The target was a TetR family transcriptional regulator.

Target sequence: MVTASRPLRADAARNREKLLAAAAELFAERGLDVPLEHIARRASVSIGTLYKHFPTREDFLGAIFPERLAALDVIGDKAMADPDPWHAFACYLDDLYALQAEDLGLNDILARDLPNAPEVVSACHRGQGHIGILITRAIDAGVLRADCSITDMATLTRAMAQVIRDSPGEWRRFLSIYLEGLRA

Starting minibinder sequence: SEALKREAHRLAAEYRVLLRQTGEDTKPARFNVIGAEEMADRGHPEPVVAALKVRVRRAKAEKARLEAQ

Folding the sequences together gives this model.
Amino acid sequence: MVTASRPLRADAARNREKLLAAAAELFAERGLDVPLEHIARRASVSIGTLYKHFPTREDFLGAIFPERLAALDVIGDKAMADPDPWHAFACYLDDLYALQAEDLGLNDILARDLPNAPEVVSACHRGQGHIGILITRAIDAGVLRADCSITDMATLTRAMAQVIRDSPGEWRRFLSIYLEGLRA
Amino acid sequence: SEALKREAHRLAAEYRVLLRQTGEDTKPARFNVIGAEEMADRGHPEPVVAALKVRVRRAKAEKARLEAQ
């Protein structure tokens, strides 16, 4: 006769949830380069058990970030509904970088070449779509300088991700100054 | 509507060709077009069509300028 204090399935489900919570916290605090050993330690779960649930870092990303990236669709919808092309563009960028400032994992995801995590990749492509529509509208309305390109926006986001990481109190001021330089 | 989704994809395909012809087929530009198609598929085809029309018009003008050089 075998006796146990609780079912093994319940123990595994609890360990999985602890690992996800720990990873979400550490990614938000430190970005995506957190060692898996630190995640296991934070969760009070062995590294061997972590590997059983999440063989790769991409498995954590696919479990955590699609829900968090849904906020990107929300700010995109808000920008699409805004009839003022400059205000829509400027507010979208402020909302975007506020998301990145709140979660260094999102900061890394939105500024980098993405790992092989399809739902994360799909959400990031939609963010690129938002930016493309907004700059097209603003240039066409004569409120954004005509030489602003999609490449310029990608460069801004990479630079902003570094400002957010190294000087988080300064990113809104940086953006404000940069936006004045983009104004037509 | 299904008609606007089809138009968005048609414009996206035309724009991709123009990007290649003008030497502007960069990674950010490609991701931007993919993102526009995904927005159209998820129920936002009207703003996508409007923006792609502008982009196609501008890309055609750039192509004509390059060919005149």
């Amino acid at each position: 006769m075998v006796t146990a204090s609780r079912p093994l399935r319940a123990d595994a489900a609890r360990n999985r949830e602890k690992l996800l919570a720990a990873a979400a916290e550490l990614f938000a605090e430190r970005g995506l380069d957190v060692p898996l050993e630190h995640i296991a330690r934070r969760a009070s779960v062995s590294i061997g058990t972590l590997y059983k649930h999440f063989p790769t870092r991409e498995d954590f990303l696919g479990a955590i970030f699609p829900e968090r990236l849904a906020a990107l669709d929300v700010i995109g919808d808000k920008a699409m509904a805004d009839p003022d092309p400059w205000h829509a563009f400027a507010c979208y960028l402020d909302d975007l970088y506020a998301l990145q400032a709140e979660d260094l994992g999102l900061n890394d995801i939105l500024a980098r070449d993405l790992p092989n995590a399809p739902e994360v990749v799909s959400a990031c492509h939609r963010g690129q779509g938002h930016i493309g529509i907004l700059i097209t509208r603003a240039i066409d309305a004569g409120v954004l300088r005509a030489d602003c390109s999609i490449t310029d926006m990608a460069t801004l986001t990479r630079a902003m991700a570094q400002v957010i990481r190294d000087s988080p109190g300064e990113w809104r001021r940086f953006l404000s100054i940069y936006l004045e330089g983009l104004r037509a | 509507s299904e008609a606007l989704k089809r138009e968005a994809h048609r414009l996206a395909a035309e724009y991709r060709v123009l990007l290649r012809q003008t030497g502007e087929d960069t990674k950010p530009a490609r991701f931007n077009v993919i993102g526009a198609e995904e927005m159209a598929d998820r129920g936002h085809p009207e703003p996508v069509v409007a923006a792609l029309k502008v982009r196609v018009r501008r890309a055609k003008a750039e192509k004509a300028r390059l060919e005149a050089q």

All structures and effects on binding described here are a computational model's estimates, presumably sensible but not measured.

The first step was M39S, in the binder's second helix, where Met39 lay against target Met80, Gly129, His130 and Ile133. Predicted affinity was about unchanged, and the starting sequence stayed as the working design. Ser39 only grazed the target, while binder Phe31 shifted toward target Gly132 and Ile133, which may have offset the lost packing.

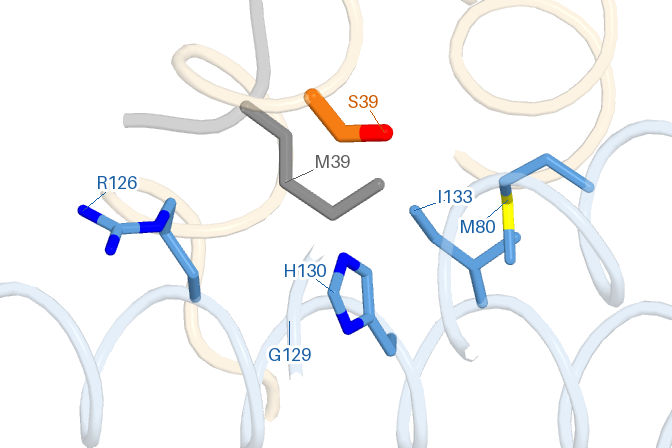
M39S, with the old side chain in gray, the new one in orange, and target Met80, Arg126, Gly129, His130 and Ile133 in blue. Throughout, dashed lines are the polar contacts of just the one model drawn; the text counts only contacts that most of the models share.

G35L changed a glycine in the same helix that lightly brushed target His125, Arg126 and Gly129. The variant was predicted to bind far worse and was dropped. It could not be placed reliably on the target, probably because the helices approached too closely here to admit a leucine.

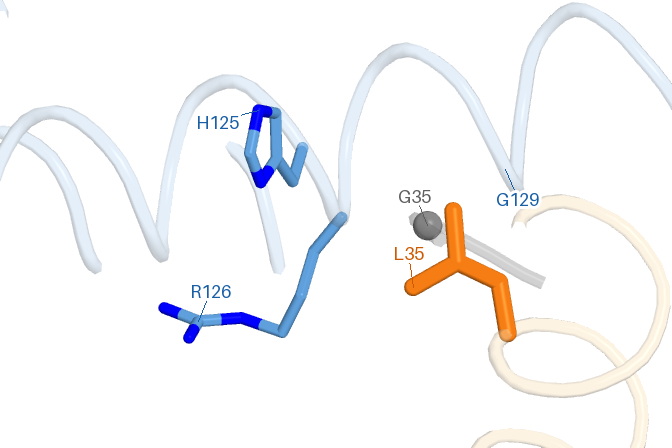
G35L beside target His125, Arg126 and Gly129.

The next step paired A36L with M39L. Binder Ala36 had scarcely reached target Gly129, while Met39 covered the patch from target Met80 to Ile133. Predicted affinity increased greatly, and this became the working design. Leu36 rested on target Gly129 and Ile133, Leu39 met target Arg126, Gly129 and His130, and binder Thr26 gained a hydrogen bond to target Thr151. The leucines plausibly filled the hollow over Gly129, which has no side chain, although their separate shares were unknown.

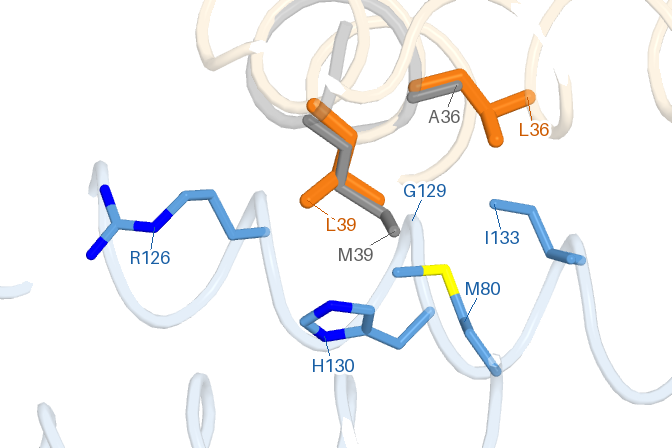
A36L and M39L with target Met80, Arg126, Gly129, His130 and Ile133.

L39I and R42G were then tried together. Binder Leu39 and Arg42 both leaned on target Arg126, the arginine despite its matching charge. The pair was computed to be highly unfavorable and was not kept. No dependable binding mode emerged. Glycine and the beta-branched isoleucine both suit helices less well than the residues they replaced, which may have outweighed any relief of repulsion.

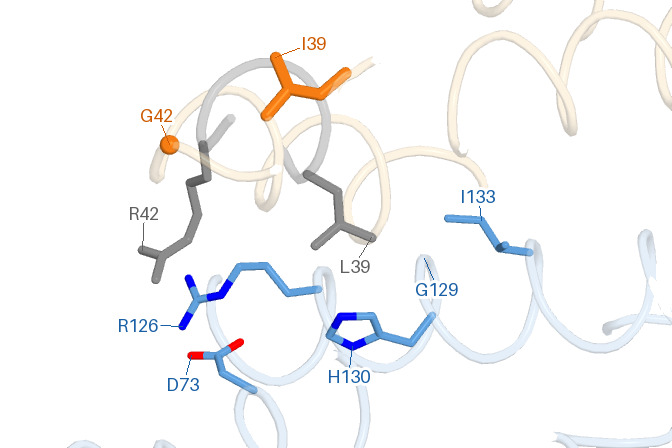
L39I and R42G laid onto the earlier design's pose, with target Asp73, Arg126, Gly129, His130 and Ile133.

L39T alone replaced the leucine lying across target Arg126, Gly129 and His130. The modelled interaction got weaker, so Leu39 stayed. Thr39 packed only against target Met80, and binder Thr26 lost its hydrogen bond. Leucine apparently covered this patch better than a short polar residue, at least with Leu36 present, since serine had matched methionine in the starting design.

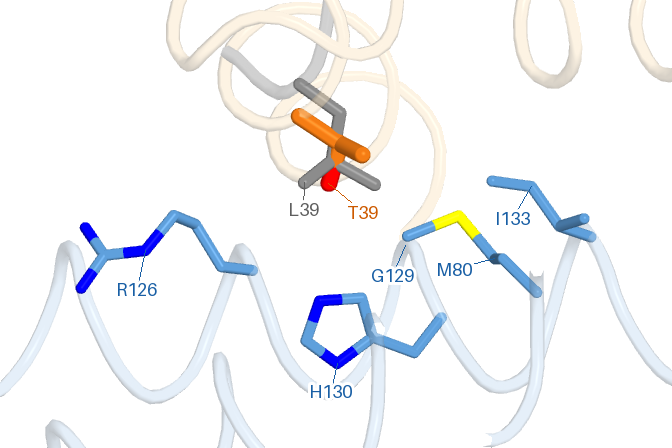
L39T among target Met80, Arg126, Gly129, His130 and Ile133.

I34L and L36Q altered binder Ile34, which touched target His125, and Leu36, which touched target Gly129 and Ile133. The result was a far poorer predicted binder and was set aside. Neither new residue held a consistent contact. A polar amide on a nonpolar patch was a likely cause, but the change of shape at position 34 could also have contributed.

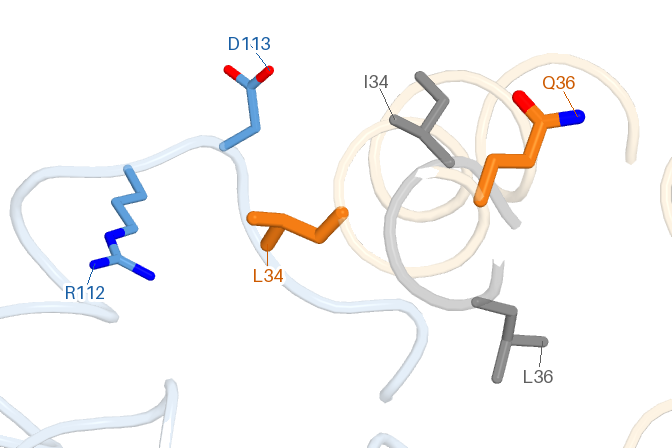
I34L and L36Q, with the old binder laid onto the new pose near target Arg112 and Asp113.

A29P came early in the second helix, where Ala29 made glancing contact with target Ile150. Predicted affinity decreased sharply, and alanine was retained. The complex had no well-defined arrangement. Proline lacks a backbone amide hydrogen and, directly after binder Pro28, may have distorted the start of the helix.

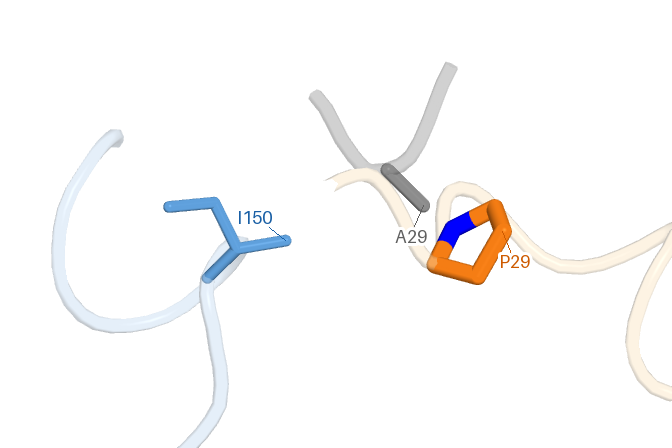
A29P next to target Ile150.

Another step combined I34Y and G35D, at binder residues that respectively rested on target His125 and skimmed target His125, Arg126 and Gly129. This variant was predicted to bind much worse and was discarded. It found no reliable position on the target. Crowding at position 35 would agree with G35L, though the bulky tyrosine was not tested separately.

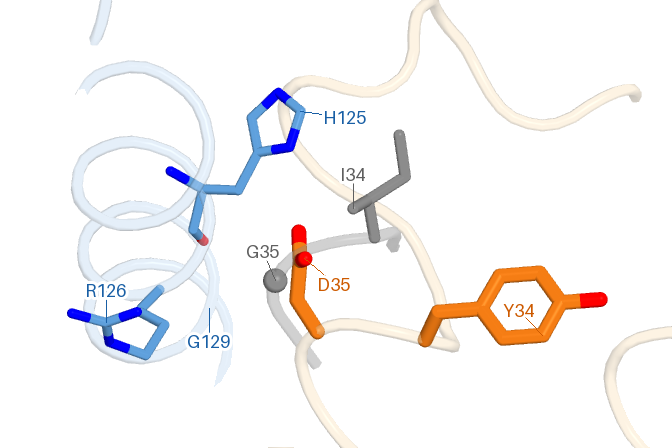
I34Y and G35D facing target His125, Arg126 and Gly129.

In the third helix, R55L replaced an arginine that hydrogen-bonded to target Thr136 and the Gly132 backbone and lay against target Gly132 and Ile150. The modelled interaction got stronger, and Leu55 entered the working design. It simply nestled against Thr136, so the contacts alone did not explain the gain. Perhaps leucine cost less to bury than a flexible, charged side chain.

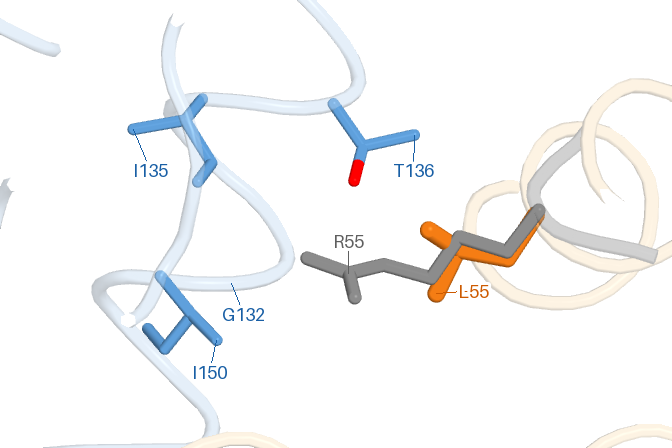
R55L with target Gly132, Ile135, Thr136 and Ile150.

P28Q and R58M followed. Binder Pro28 sat on target Ile150 and Thr151, and Arg58 donated a hydrogen bond to the backbone of target Ala146. Predicted affinity held about level, and neither mutation was carried forward. Gln28 kept the proline's partners and also reached target Ala154, while Met58 only brushed target Ile139. Either both positions were tolerant, or a gain and a loss cancelled.

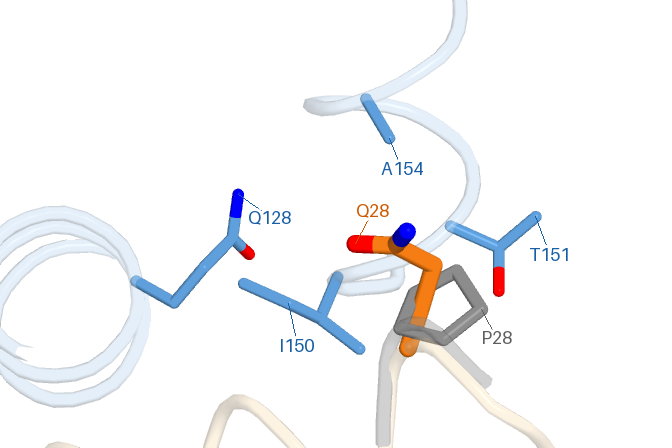
P28Q near target Gln128, Ile150, Thr151 and Ala154.

F31E and G35A changed the binder's phenylalanine on target His125 and Gln128, along with the glycine one turn away. They were computed to be strongly unfavorable and were rejected. Glu31 hardly reached Gln128, Ala35 pressed against it, and binder Pro28, Ile34 and Glu38 all lost contacts. Even a methyl group at position 35 may have pushed the helix out of place, although the glutamate could have shared the blame.

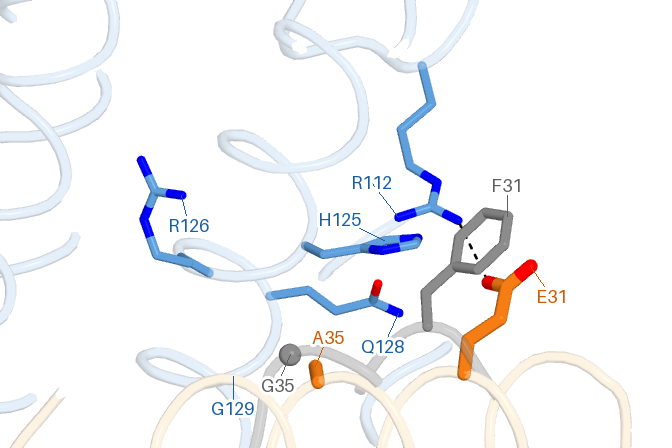
F31E and G35A with target Arg112, His125, Arg126, Gln128 and Gly129.

P47D exchanged a third-helix proline that contacted target Met80. The variant was predicted to bind about equally well, leaving the working design as it was. Asp47 formed a salt bridge with target Arg137, seemingly an even trade for the nonpolar contact.

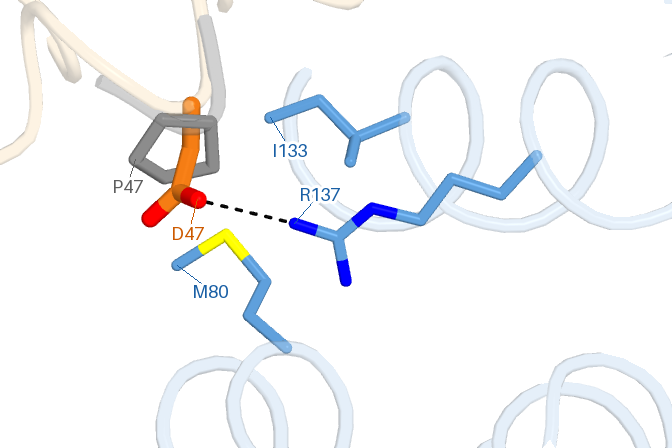
P47D beside target Met80, Ile133 and Arg137.

F31S removed the binder's aromatic ring from target His125 and Gln128. It was computed to be roughly neutral and was not adopted. Ser31 still touched Gln128, while binder Lys27 and Pro47 gained packing against target Asp113 and Ile133, respectively. The ring thus appeared dispensable.

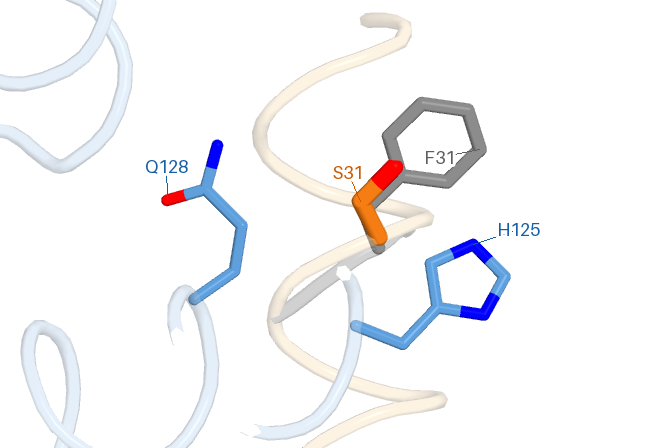
F31S against target His125 and Gln128.

F31N and N32M replaced that same phenylalanine and its neighbor Asn32, which adjoined target Ile150. This was a better predicted binder and became the working design. Asn31 hydrogen-bonded to target His125 and packed against it, and Met32 spanned target Gly132 and Ile150. A polar partner for the histidine and a nonpolar one for the isoleucine could each have helped, but neither was tried alone.

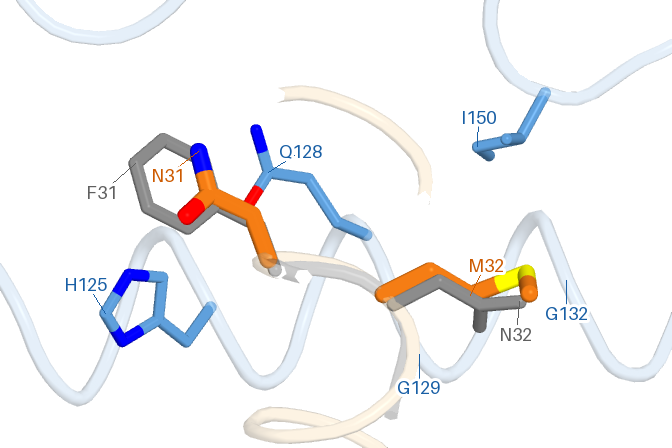
F31N and N32M with target His125, Gln128, Gly129, Gly132 and Ile150.

N31E and H44W changed the binder's Asn31, bonded to target His125, and its loop residue His44, which hydrogen-bonded to target Asp77 and touched target Met80. The modelled interaction stayed about as strong, and the pair was left out. Glu31 remained against His125 but hydrogen-bonded to target Gln128, while Trp44 kept both of the old histidine's partners. Each replacement probably did much the same job as its predecessor.

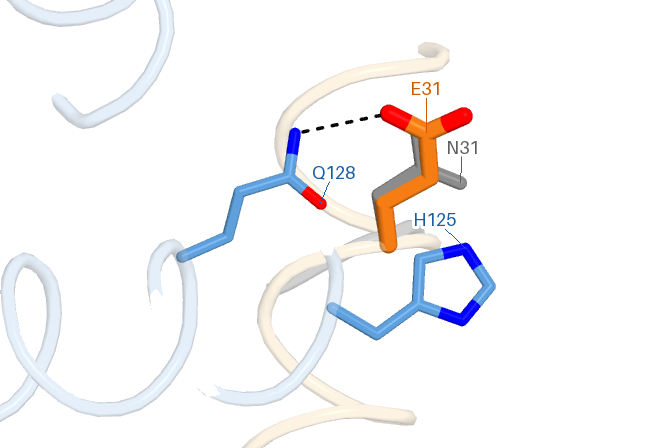
N31E alongside target His125 and Gln128.

The best design overall carried F31N, N32M, A36L, M39L and R55L, and was predicted to bind far better than the start, with a confidently modelled interface.

Its sequence: SEALKREAHRLAAEYRVLLRQTGEDTKPARNMVIGLEELADRGHPEPVVAALKVLVRRAKAEKARLEAQ

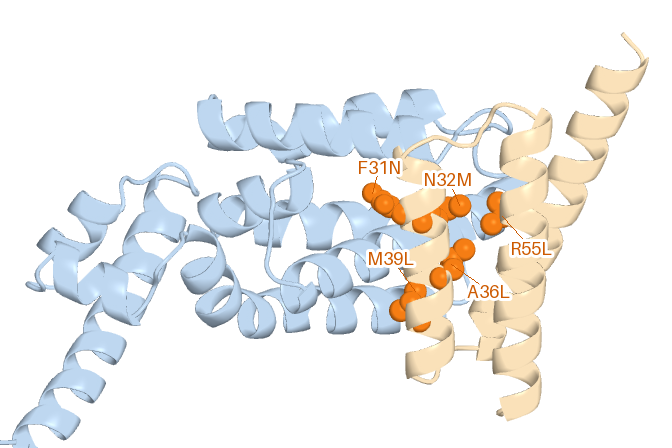
The whole final complex, with the target in pale blue, the binder in pale orange and the side chains that differ from the start as orange spheres.

The predictions favored a binder whose second helix lay close along target His125 to Ile133, with glycine at binder position 35 and nonpolar side chains around it. These were Met32 toward target Gly132 and Ile150, and Leu36 and Leu39 around target Gly129. On the third helix, leucine was preferred to arginine at position 55, joining binder Ala51 and Val54 against target Thr136. Polar contacts ringed this core, from binder Thr26, Asn31, Glu38, His44 and Arg57 to target Thr151, His125, Ser122, Asp77 and Asp140, respectively.

Binder positions 28, 31, 44, 47 and 58 appeared to allow some variety. The predictions argued against adding a side chain at 35, proline at 29 and threonine at 39. They also disfavored glutamine at 36, isoleucine at 39, glycine at 42 and replacing Ile34, though these were only seen in paired mutations.